Biochemist: A lysine on one loop of the target, CTP pyrophosphohydrolase, meets both chains of this antibody Fv.

The target sequence is: MTEDTRIRMKFKPKRIFQMRVAGIAFRDGHVLVHRATHEKFWSFPGGRAEMGEQSQETLAREMVEELGVEAKVGRLLWVVENFFHYEGKDWHELGFYYLMELPEIFPFHEENIVHRMQDGKHPLEFRWARATTESLTQLDIPPYFIAGQIENLPASVQHVVWDDRNLDDK

The starting Fv is: VH: EVQLVQSGAEVKKPGSSVKVSCKASGYTFTSYFISWVRQAPGQGLEWMGEIDLYDGFTYYAQKFQGRVTITADESTSTAYMELSSLRSEDTAVYYCARESTETPALDYWGQGTLVTVSS VL: NFMLTQPHSVSESPGKTVTISCTRSSGSILYSVIQWYQQRPGSAPTTVIYRNTNRPSGVPDRFSGSIDSSSNSASLTISGLKTEDEADYYCQSSRSYQNLKVFGGGTKLTVL

Computed backbone of the complex, before any changes:
């Protein structure tokens, strides 16, 4: 397959736009997070939208691909304009964050890795993290405002602009 | 056992460059980051930059951008830090330190390399 | 640009508890992942806390880390102080994909 339909555009010098869809799955006071094992941070499971794909479809597809399960996609929590510096590039990301439910057969453990898979050349590992500001903050989960809201989710969809490029400098 | 062994002390003149080496052993070199941190006499720790040995990508503190170059030689498991245009305030002990992605902290440190800049 | 401000020195008696603060000057402390390092004279630093609250293997459980968003600070707490705890202590902020590390100014702990 030679056609790449993922919504990711590259601009010189070293600027990237992408559209990403992620899910917030709760179980027993925990949320599901993952990381590529070569990276220092965790994130909510999801992936890049493809041309012609609705964002709910993106999330459902990514959960089959990553977890091997059919997720029930719930309501939209956040639409995020996310600006960050990563791997020497300036990223502009449009992010959609949905509540989702995973089938009960998907494993749960309070601390251990519950699932691993290979996403291309990158091993991913998945765990449940306590759904508290303290727990998520220590896991370095972007966008960082979510840790502050995880214990008190918005009642209706919120538009958030999150500019993380110069927080440590400014 | 994990070890980071640095090159010996150096005395340099203002305007010159220094290149400090950090030879790693006891672990899989390419699975970790290496940071460089300096400490001037009687002063605190100052982060200079790091290299992600998984992909070779480098990151630098703004203060040192343009003067510091961090490199690595995978075949010898050795990281290098080169600081150019030296000034007297660059007199410091320079440390290399390892960081993993699972326990992100500078968990093993080299013994330090004293660089003295004097005319 | 932000700084991490620590008291220059603290002192306390053996057996007692000390808390060393680390205050972020701008932006929320929740935007930092905080490590703590111990440095004895003439030695390289060693890690005593990583990711805000976690202890590396071999670090006694009398060392603990915490975050307080209301004071915009992190803290290292050492209970049951021993004379061997006398050292300089540094907090350090990191962000994984900004790849910027910031050290606090350091705190000299004296155990009287």
């Amino acid at each position: 397959m030679t056609e790449d339909t993922r919504i990711r555009m590259k601009f010189k010098p070293k600027r990237i736009f992408q559209m990403r869809v992620a899910g917030i799955a709760f179980r027993d006071g925990h949320v599901l997070v993952h990381r590529a094992t070569h990276e220092k941070f965790w994130s909510f499971p999801g992936g890049r939208a493809e041309m012609g794909e609705q964002s709910q479809e993106t999330l459902a597809r990514e959960m089959v691909e990553e977890l091997g399960v059919e997720a029930k996609v719930g309501r939209l929590l956040w639409v995020v304009e996310n600006f960050f510096h990563y791997e020497g590039k300036d990223w502009h990301e449009l992010g959609f964050y949905y509540l989702m439910e995973l089938p009960e057969i998907f494993p749960f453990h309070e601390e251990n890795i519950v699932h691993r898979m290979q996403d291309g050349k990158h091993p991913l590992e998945f765990r449940w993290a306590r759904a508290t500001t303290e727990s998520l903050t220590q896991l370095d989960i972007p966008p960082y405002f979510i840790a502050g809201q995880i214990e008190n989710l918005p009642a209706s969809v919120q538009h958030v602009v999150w500019d993380d490029r110069n927080l440590d400098d400014k | 056992e994990v070890q980071l062994v640095q090159s010996g002390a150096e005395v340099k003149k203002p305007g010159s460059s220094v290149k400090v080496s950090c030879k790693a052993s006891g672990y899989t070199f390419t699975s970790y980051f290496i940071s460089w941190v300096r400490q001037a006499p009687g002063q605190g720790l100052e982060w200079m930059g790091e290299i992600d040995l998984y992909d070779g990508f480098t990151y630098y503190a703004q203060k040192f951008q343009g003067r510091v170059t961090i490199t690595a030689d995978e075949s010898t498991s050795t990281a290098y830090m080169e600081l150019s245009s030296l000034r007297s305030e660059d007199t410091a002990v320079y440390y290399c330190a390892r960081e993993s992605t699972e326990t992100p902290a500078l968990d093993y440190w080299g013994q330090g390399t004293l660089v003295t800049v004097s005319s | 640009n932000f700084m991490l401000t620590q008291p220059h020195s603290v002192s306390e008696s053996p057996g007692k508890t000390v808390t060393i603060s680390c205050t972020r000057s701008s932006g929320s402390i929740l935007y930092s992942v905080i490590q703590w390092y111990q440095q004895r004279p003439g030695s390289a630093p060693t890690t005593v806390i990583y990711r805000n609250t976690n202890r590396p293997s071999g670090v006694p459980d009398r060392f603990s880390g915490s975050i307080d968003s209301s004071s915009n600070s992190a803290s290292l707490t050492i209970s049951g102080l021993k004379t061997e705890d006398e050292a300089d202590y540094y907090c350090q902020s990191s962000r994984s994909y900004q790849n910027l590390k910031v050290f606090g100014g350091g705190t000299k702990l004296t155990v009287l």

What holds that lysine?

Structural biologist: Target K40 forms salt bridges with VH E50 and VH E99 and rests against VH F33, VH T101 and VL S96. Numbering runs sequentially along each chain, not by an antibody scheme. All the structures and binding effects here come from computation, not measurement.

Biochemist: Take the best design so far as the parent sequence for each variant. How would VL L30T change the interaction with the target?

Structural biologist: It is predicted to weaken it greatly. The leucine, in CDR-L1, lies against target T133 and T137. With threonine, the Fv has no reliable placement, so there are no new contacts to compare. The shorter, more polar side chain may cover that surface poorly.

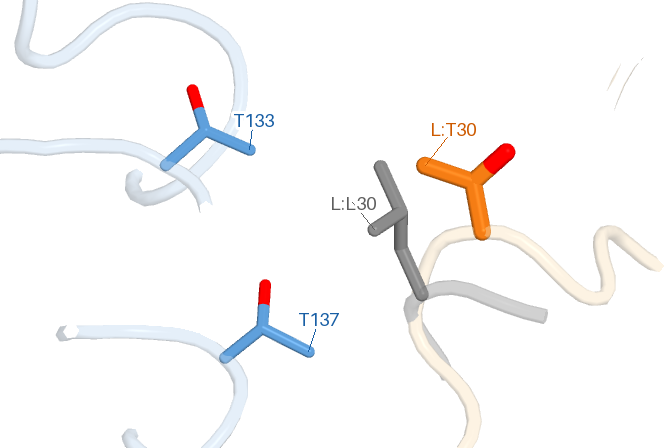
VL L30T, with the old side chain in gray, the new one in orange, and target T133 and T137 in blue. In every panel, a dashed line is a polar contact in that particular model; some don't hold up in repeat predictions, and the text doesn't count them.

Biochemist: Is the VL R51T variant predicted to bind more strongly?

Structural biologist: No, it is predicted to bind far more weakly. This CDR-L2 arginine hydrogen-bonds to the backbone of target K40 and leans on target Q138. Threonine probably lacks the reach, though the variant gives no dependable complex to inspect.

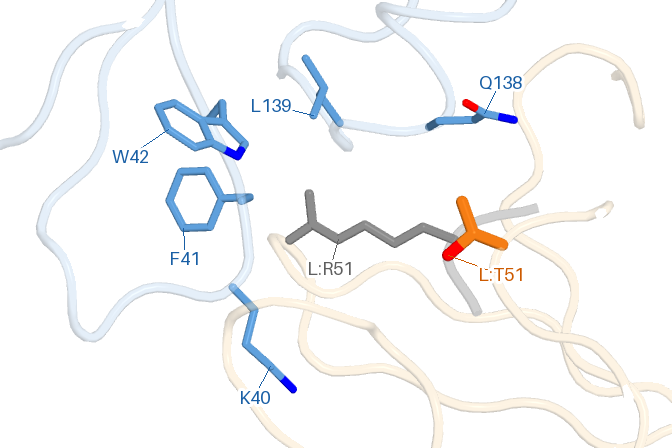
VL R51T beside target K40, F41, W42, Q138 and L139.

Biochemist: Rate VH D52N as positive, negative or null for affinity.

Structural biologist: Positive, by prediction, and it joins the parent sequence. The CDR-H2 aspartate has no stable target contact, while asparagine grazes target H38. Elsewhere, VL L30 loses its contact with target T137. Shedding a negative charge near the loop bearing target E39 may help, but the contacts alone hardly explain the gain.

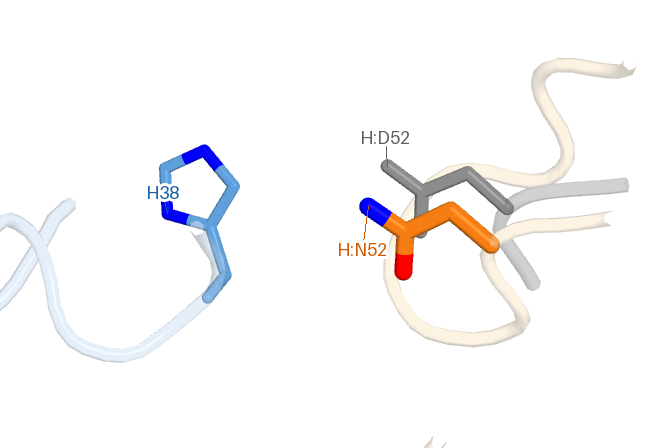
VH D52N beside target H38.

Biochemist: Is VL R51I bad news for binding?

Structural biologist: Yes, the predicted loss is large. In the current parent sequence the arginine rests on target Q138, and with isoleucine no convincing bound arrangement emerges. Since a polar and a nonpolar replacement both fare badly, I infer that arginine's length or charge matters, or that branching near the backbone fits poorly.

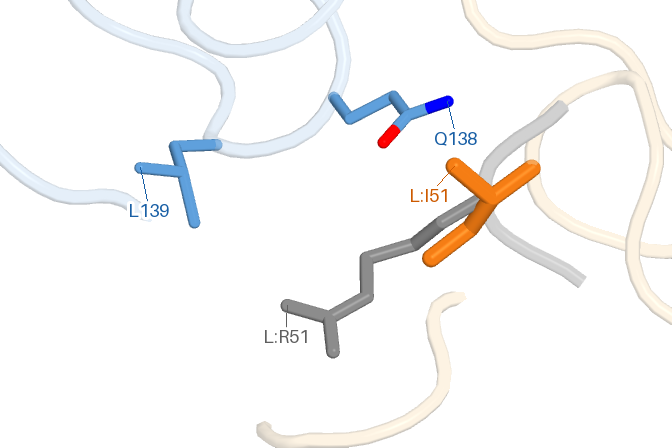
VL R51I with target Q138 and L139.

Biochemist: How would VL R95S change the interaction?

Structural biologist: It would be expected to weaken it sharply. The CDR-L3 arginine forms a salt bridge with target D168, whereas serine hydrogen-bonds to target Y144. New hydrogen bonds also link the VL N1 backbone to target D168 and VL R51 to the backbone of target Q138. Apparently these cannot replace a charge pair with the target's acidic tail.

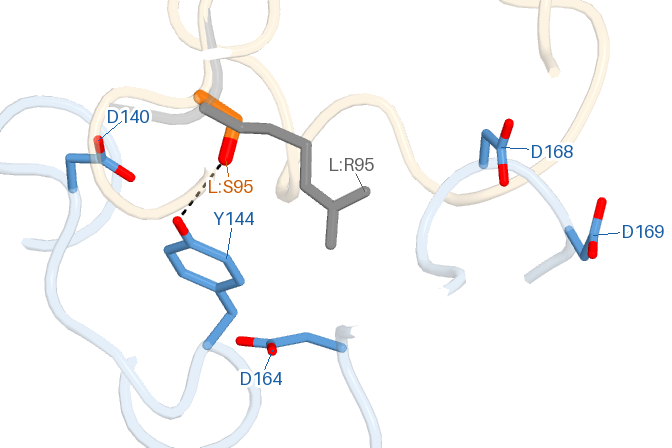
VL R95S among target D140, Y144, D164, D168 and D169.

Biochemist: Is VL T53H predicted to bind more strongly?

Structural biologist: No, it appears comparable, so threonine stays. Histidine turns glancing CDR-L2 contacts with target E134 and Q138 into fuller packing, and VL N99 gains a hydrogen bond to target K40. The extra contact with that target helix brings no evident benefit.

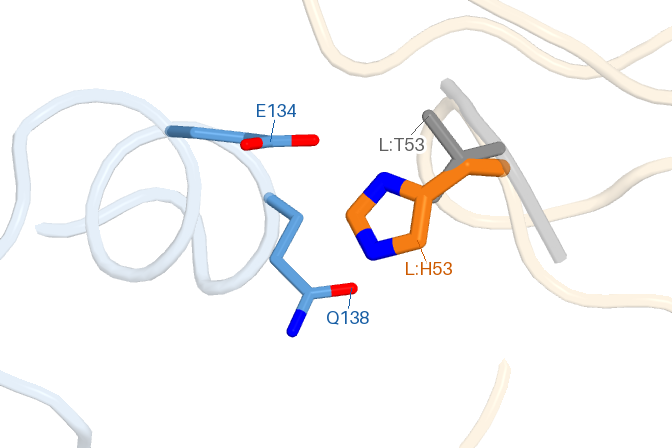
VL T53H beside target E134 and Q138.

Biochemist: Is VL G27A positive, negative or null for affinity?

Structural biologist: Null, as modelled, and it is not kept. The CDR-L1 glycine only brushes target K170, and alanine makes no lasting contact, so little seems to be at stake.

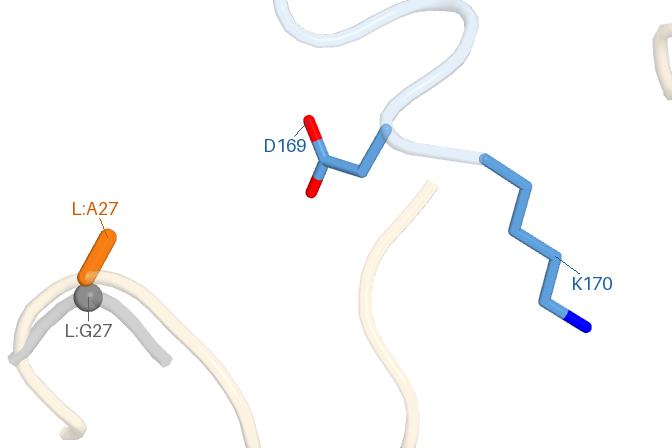
VL G27A near target D169 and K170.

Biochemist: Does VH T101D spell trouble for binding?

Structural biologist: Yes, serious trouble in the prediction. This CDR-H3 threonine hydrogen-bonds to target R35 and the backbone of target T37 while fitting against target H38, E39 and K40. Aspartate might seem a natural partner for that arginine, but it leaves the binding mode unresolved. It lacks threonine's hydroxyl donor and methyl group, and its charge may repel target E39.

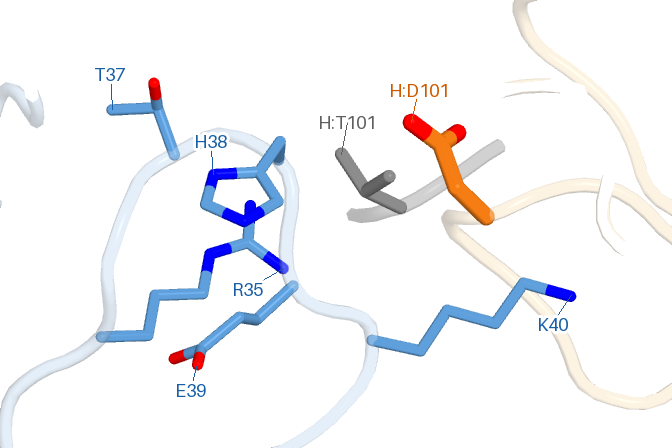
VH T101D with target R35, T37, H38, E39 and K40.

Biochemist: What would VL V33T do to the interaction?

Structural biologist: It is predicted to strengthen it, and it is carried forward with VH D52N. The CDR-L1 valine contacts target Q138 and D140. Threonine keeps only the former, while VL S96 gains contact with target F41. A similarly shaped but more polar side chain plausibly suits these polar neighbours, although no new hydrogen bond appears.

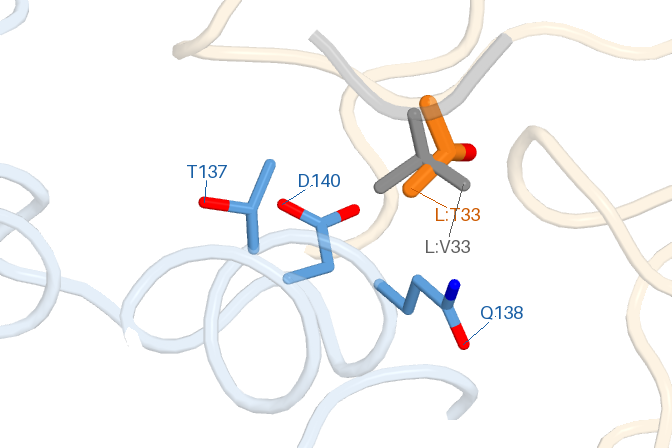
VL V33T beside target T137, Q138 and D140.

Biochemist: Is the VL Y97I variant predicted to bind more tightly?

Structural biologist: No, about equally, so the parent sequence stands. The CDR-L3 tyrosine touches target F41, F84, Y86, P142, Y144 and D164, hydrogen-bonding to the last. Isoleucine retains the first four, and VL R95 gains a salt bridge with target D164. Covering the hydrophobic patch may be enough.

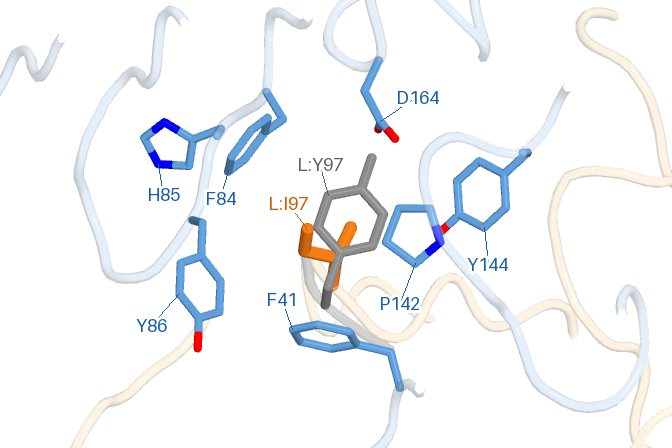
VL Y97I among target F41, F84, Y86, P142, Y144 and D164.

Biochemist: How do you rate VL Y97V for affinity?

Structural biologist: Most likely null, going by the prediction, and tyrosine stays. Valine keeps target F41, Y86 and P142 but gives up tyrosine's other contacts, including the hydrogen bond. The patch seems to accept a much smaller side chain.

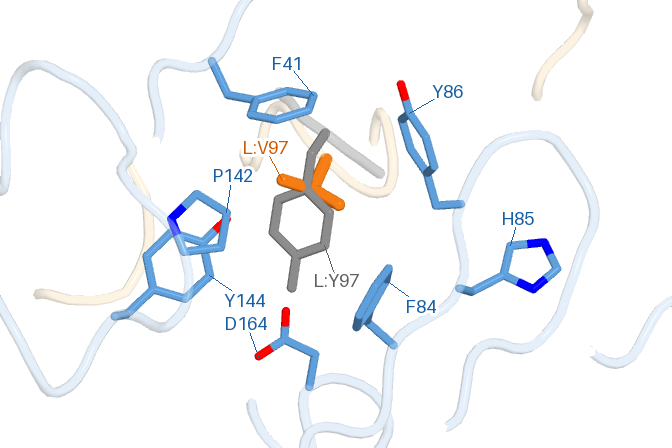
VL Y97V among target F41, F84, Y86 and P142.

Biochemist: Is VL S94G bad news for binding?

Structural biologist: Yes, computed binding falls steeply. The CDR-L3 serine merely skims target D140 and glycine has no steady contact, so direct contacts don't explain it. Elsewhere, hydrogen bonds from VH T101 to target R35 and from VL S26 to target D168 disappear, as does VL Y31 packing with target L167, while VL R95 and VL Q98 pick up target D164. Glycine may loosen the loop and shift the interface.

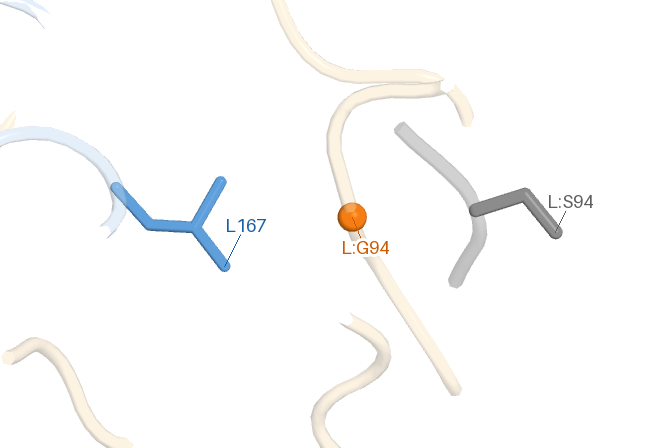
VL S94G shown with target L167.

Biochemist: How would VL S32G change the interaction?

Structural biologist: It would strengthen it, according to the prediction, and it enters the parent sequence. The CDR-L1 serine lightly touches target T137, and glycine adds faint contacts with target D140 and Y144. VL L30 regains target T137, while VL Y97 loses target Y86. Removing the side chain may let this loop settle closer.

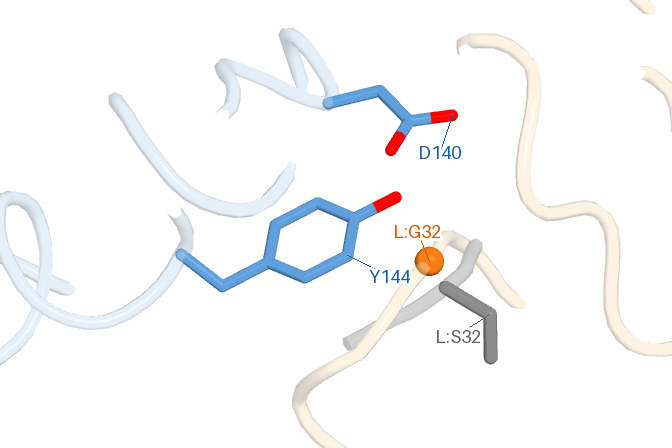
VL S32G near target D140 and Y144.

Biochemist: Is VL Y31I predicted to bind more strongly?

Structural biologist: No, the prediction is weaker binding. The CDR-L1 tyrosine spans target Y144, W162 and L167, and isoleucine misses the tryptophan. VL R95 also loses contact with target Y144. New polar contacts elsewhere, including a salt bridge from VL R95 to target D164, seem not to make up for the broad aromatic ring.

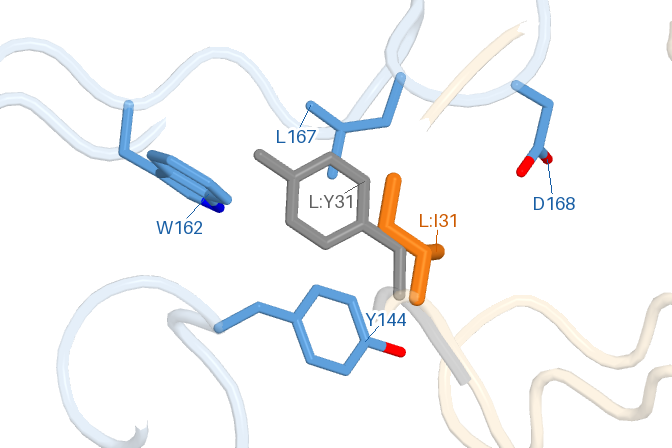
VL Y31I with target Y144, W162, L167 and D168.

Biochemist: Rate VL Y97R as positive, negative or null.

Structural biologist: Null for predicted affinity, so it is not adopted. In this parent sequence, tyrosine rests on target F41 and P142. Arginine keeps both, adds target F84 and Y86, and forms a salt bridge with target D164. The cost of ordering and partly burying a flexible, charged side chain may cancel those additions.

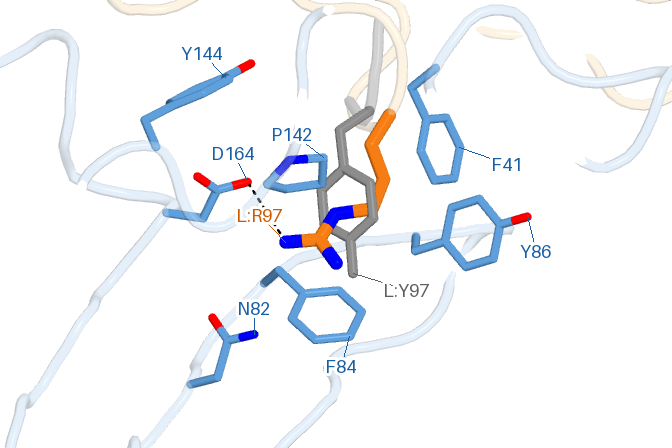
VL Y97R among target F41, F84, Y86, P142 and D164.

Biochemist: Does VL R95T hurt binding?

Structural biologist: Yes, it is expected to. Arginine now lies along target Y144 and L167 and pairs with target D168. Threonine touches that aspartate without a salt bridge, and VL F2 and VL S26 lose their hold on it, despite some gains elsewhere. As with serine, the loss suggests that a long, positive side chain suits this spot.

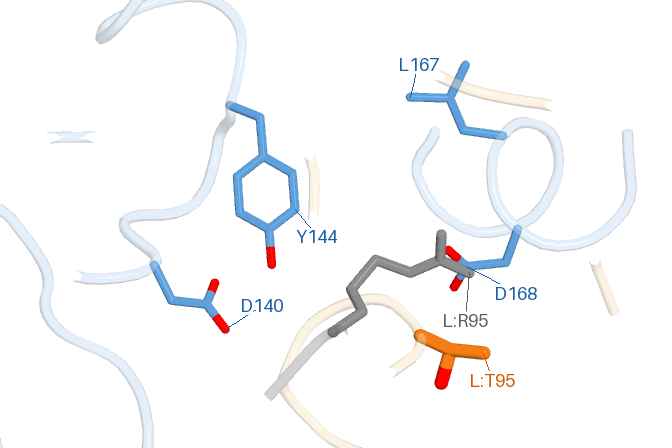
VL R95T beside target D140, Y144, L167 and D168.

Biochemist: Which design comes out best overall?

Structural biologist: VH D52N + VL V33T + VL S32G, which is predicted to bind far better than the start, with a confidently modelled interface.

Its sequence is: VH: EVQLVQSGAEVKKPGSSVKVSCKASGYTFTSYFISWVRQAPGQGLEWMGEINLYDGFTYYAQKFQGRVTITADESTSTAYMELSSLRSEDTAVYYCARESTETPALDYWGQGTLVTVSS VL: NFMLTQPHSVSESPGKTVTISCTRSSGSILYGTIQWYQQRPGSAPTTVIYRNTNRPSGVPDRFSGSIDSSSNSASLTISGLKTEDEADYYCQSSRSYQNLKVFGGGTKLTVL

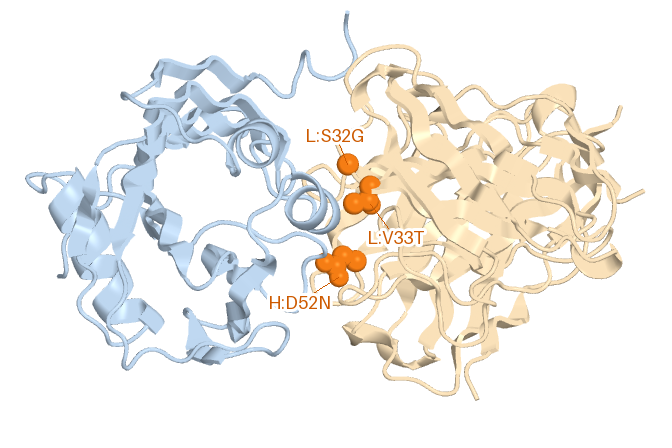
The whole final complex, with the target in pale blue, the Fv in pale orange and the substituted side chains as orange spheres.

Biochemist: What does this target want from a binder?

Structural biologist: The predictions favor an acidic cradle for target K40, formed by VH E50 and VH E99 with VH F33 alongside, though no variant tests those positions. Nearby they prefer neutral, polar side chains to aspartate: threonine at VH 101, and asparagine at VH 52, which hydrogen-bonds to the backbone of target H38 in the final complex.

Around target T137 and Q138, they favor leucine at VL 30, glycine at VL 32, threonine at VL 33 and arginine at VL 51. Toward the target's tail, they favor an aromatic ring at VL 31 against target W162 and arginine at VL 95 for target D168. VL 97 can cover target F41 and P142 with quite different side chains.

They argue against shortening either arginine, and against glycine at VL 94, even though that serine scarcely meets the target. Extra contacts alone, as at VL 53 and VL 97, do not ensure better predicted binding.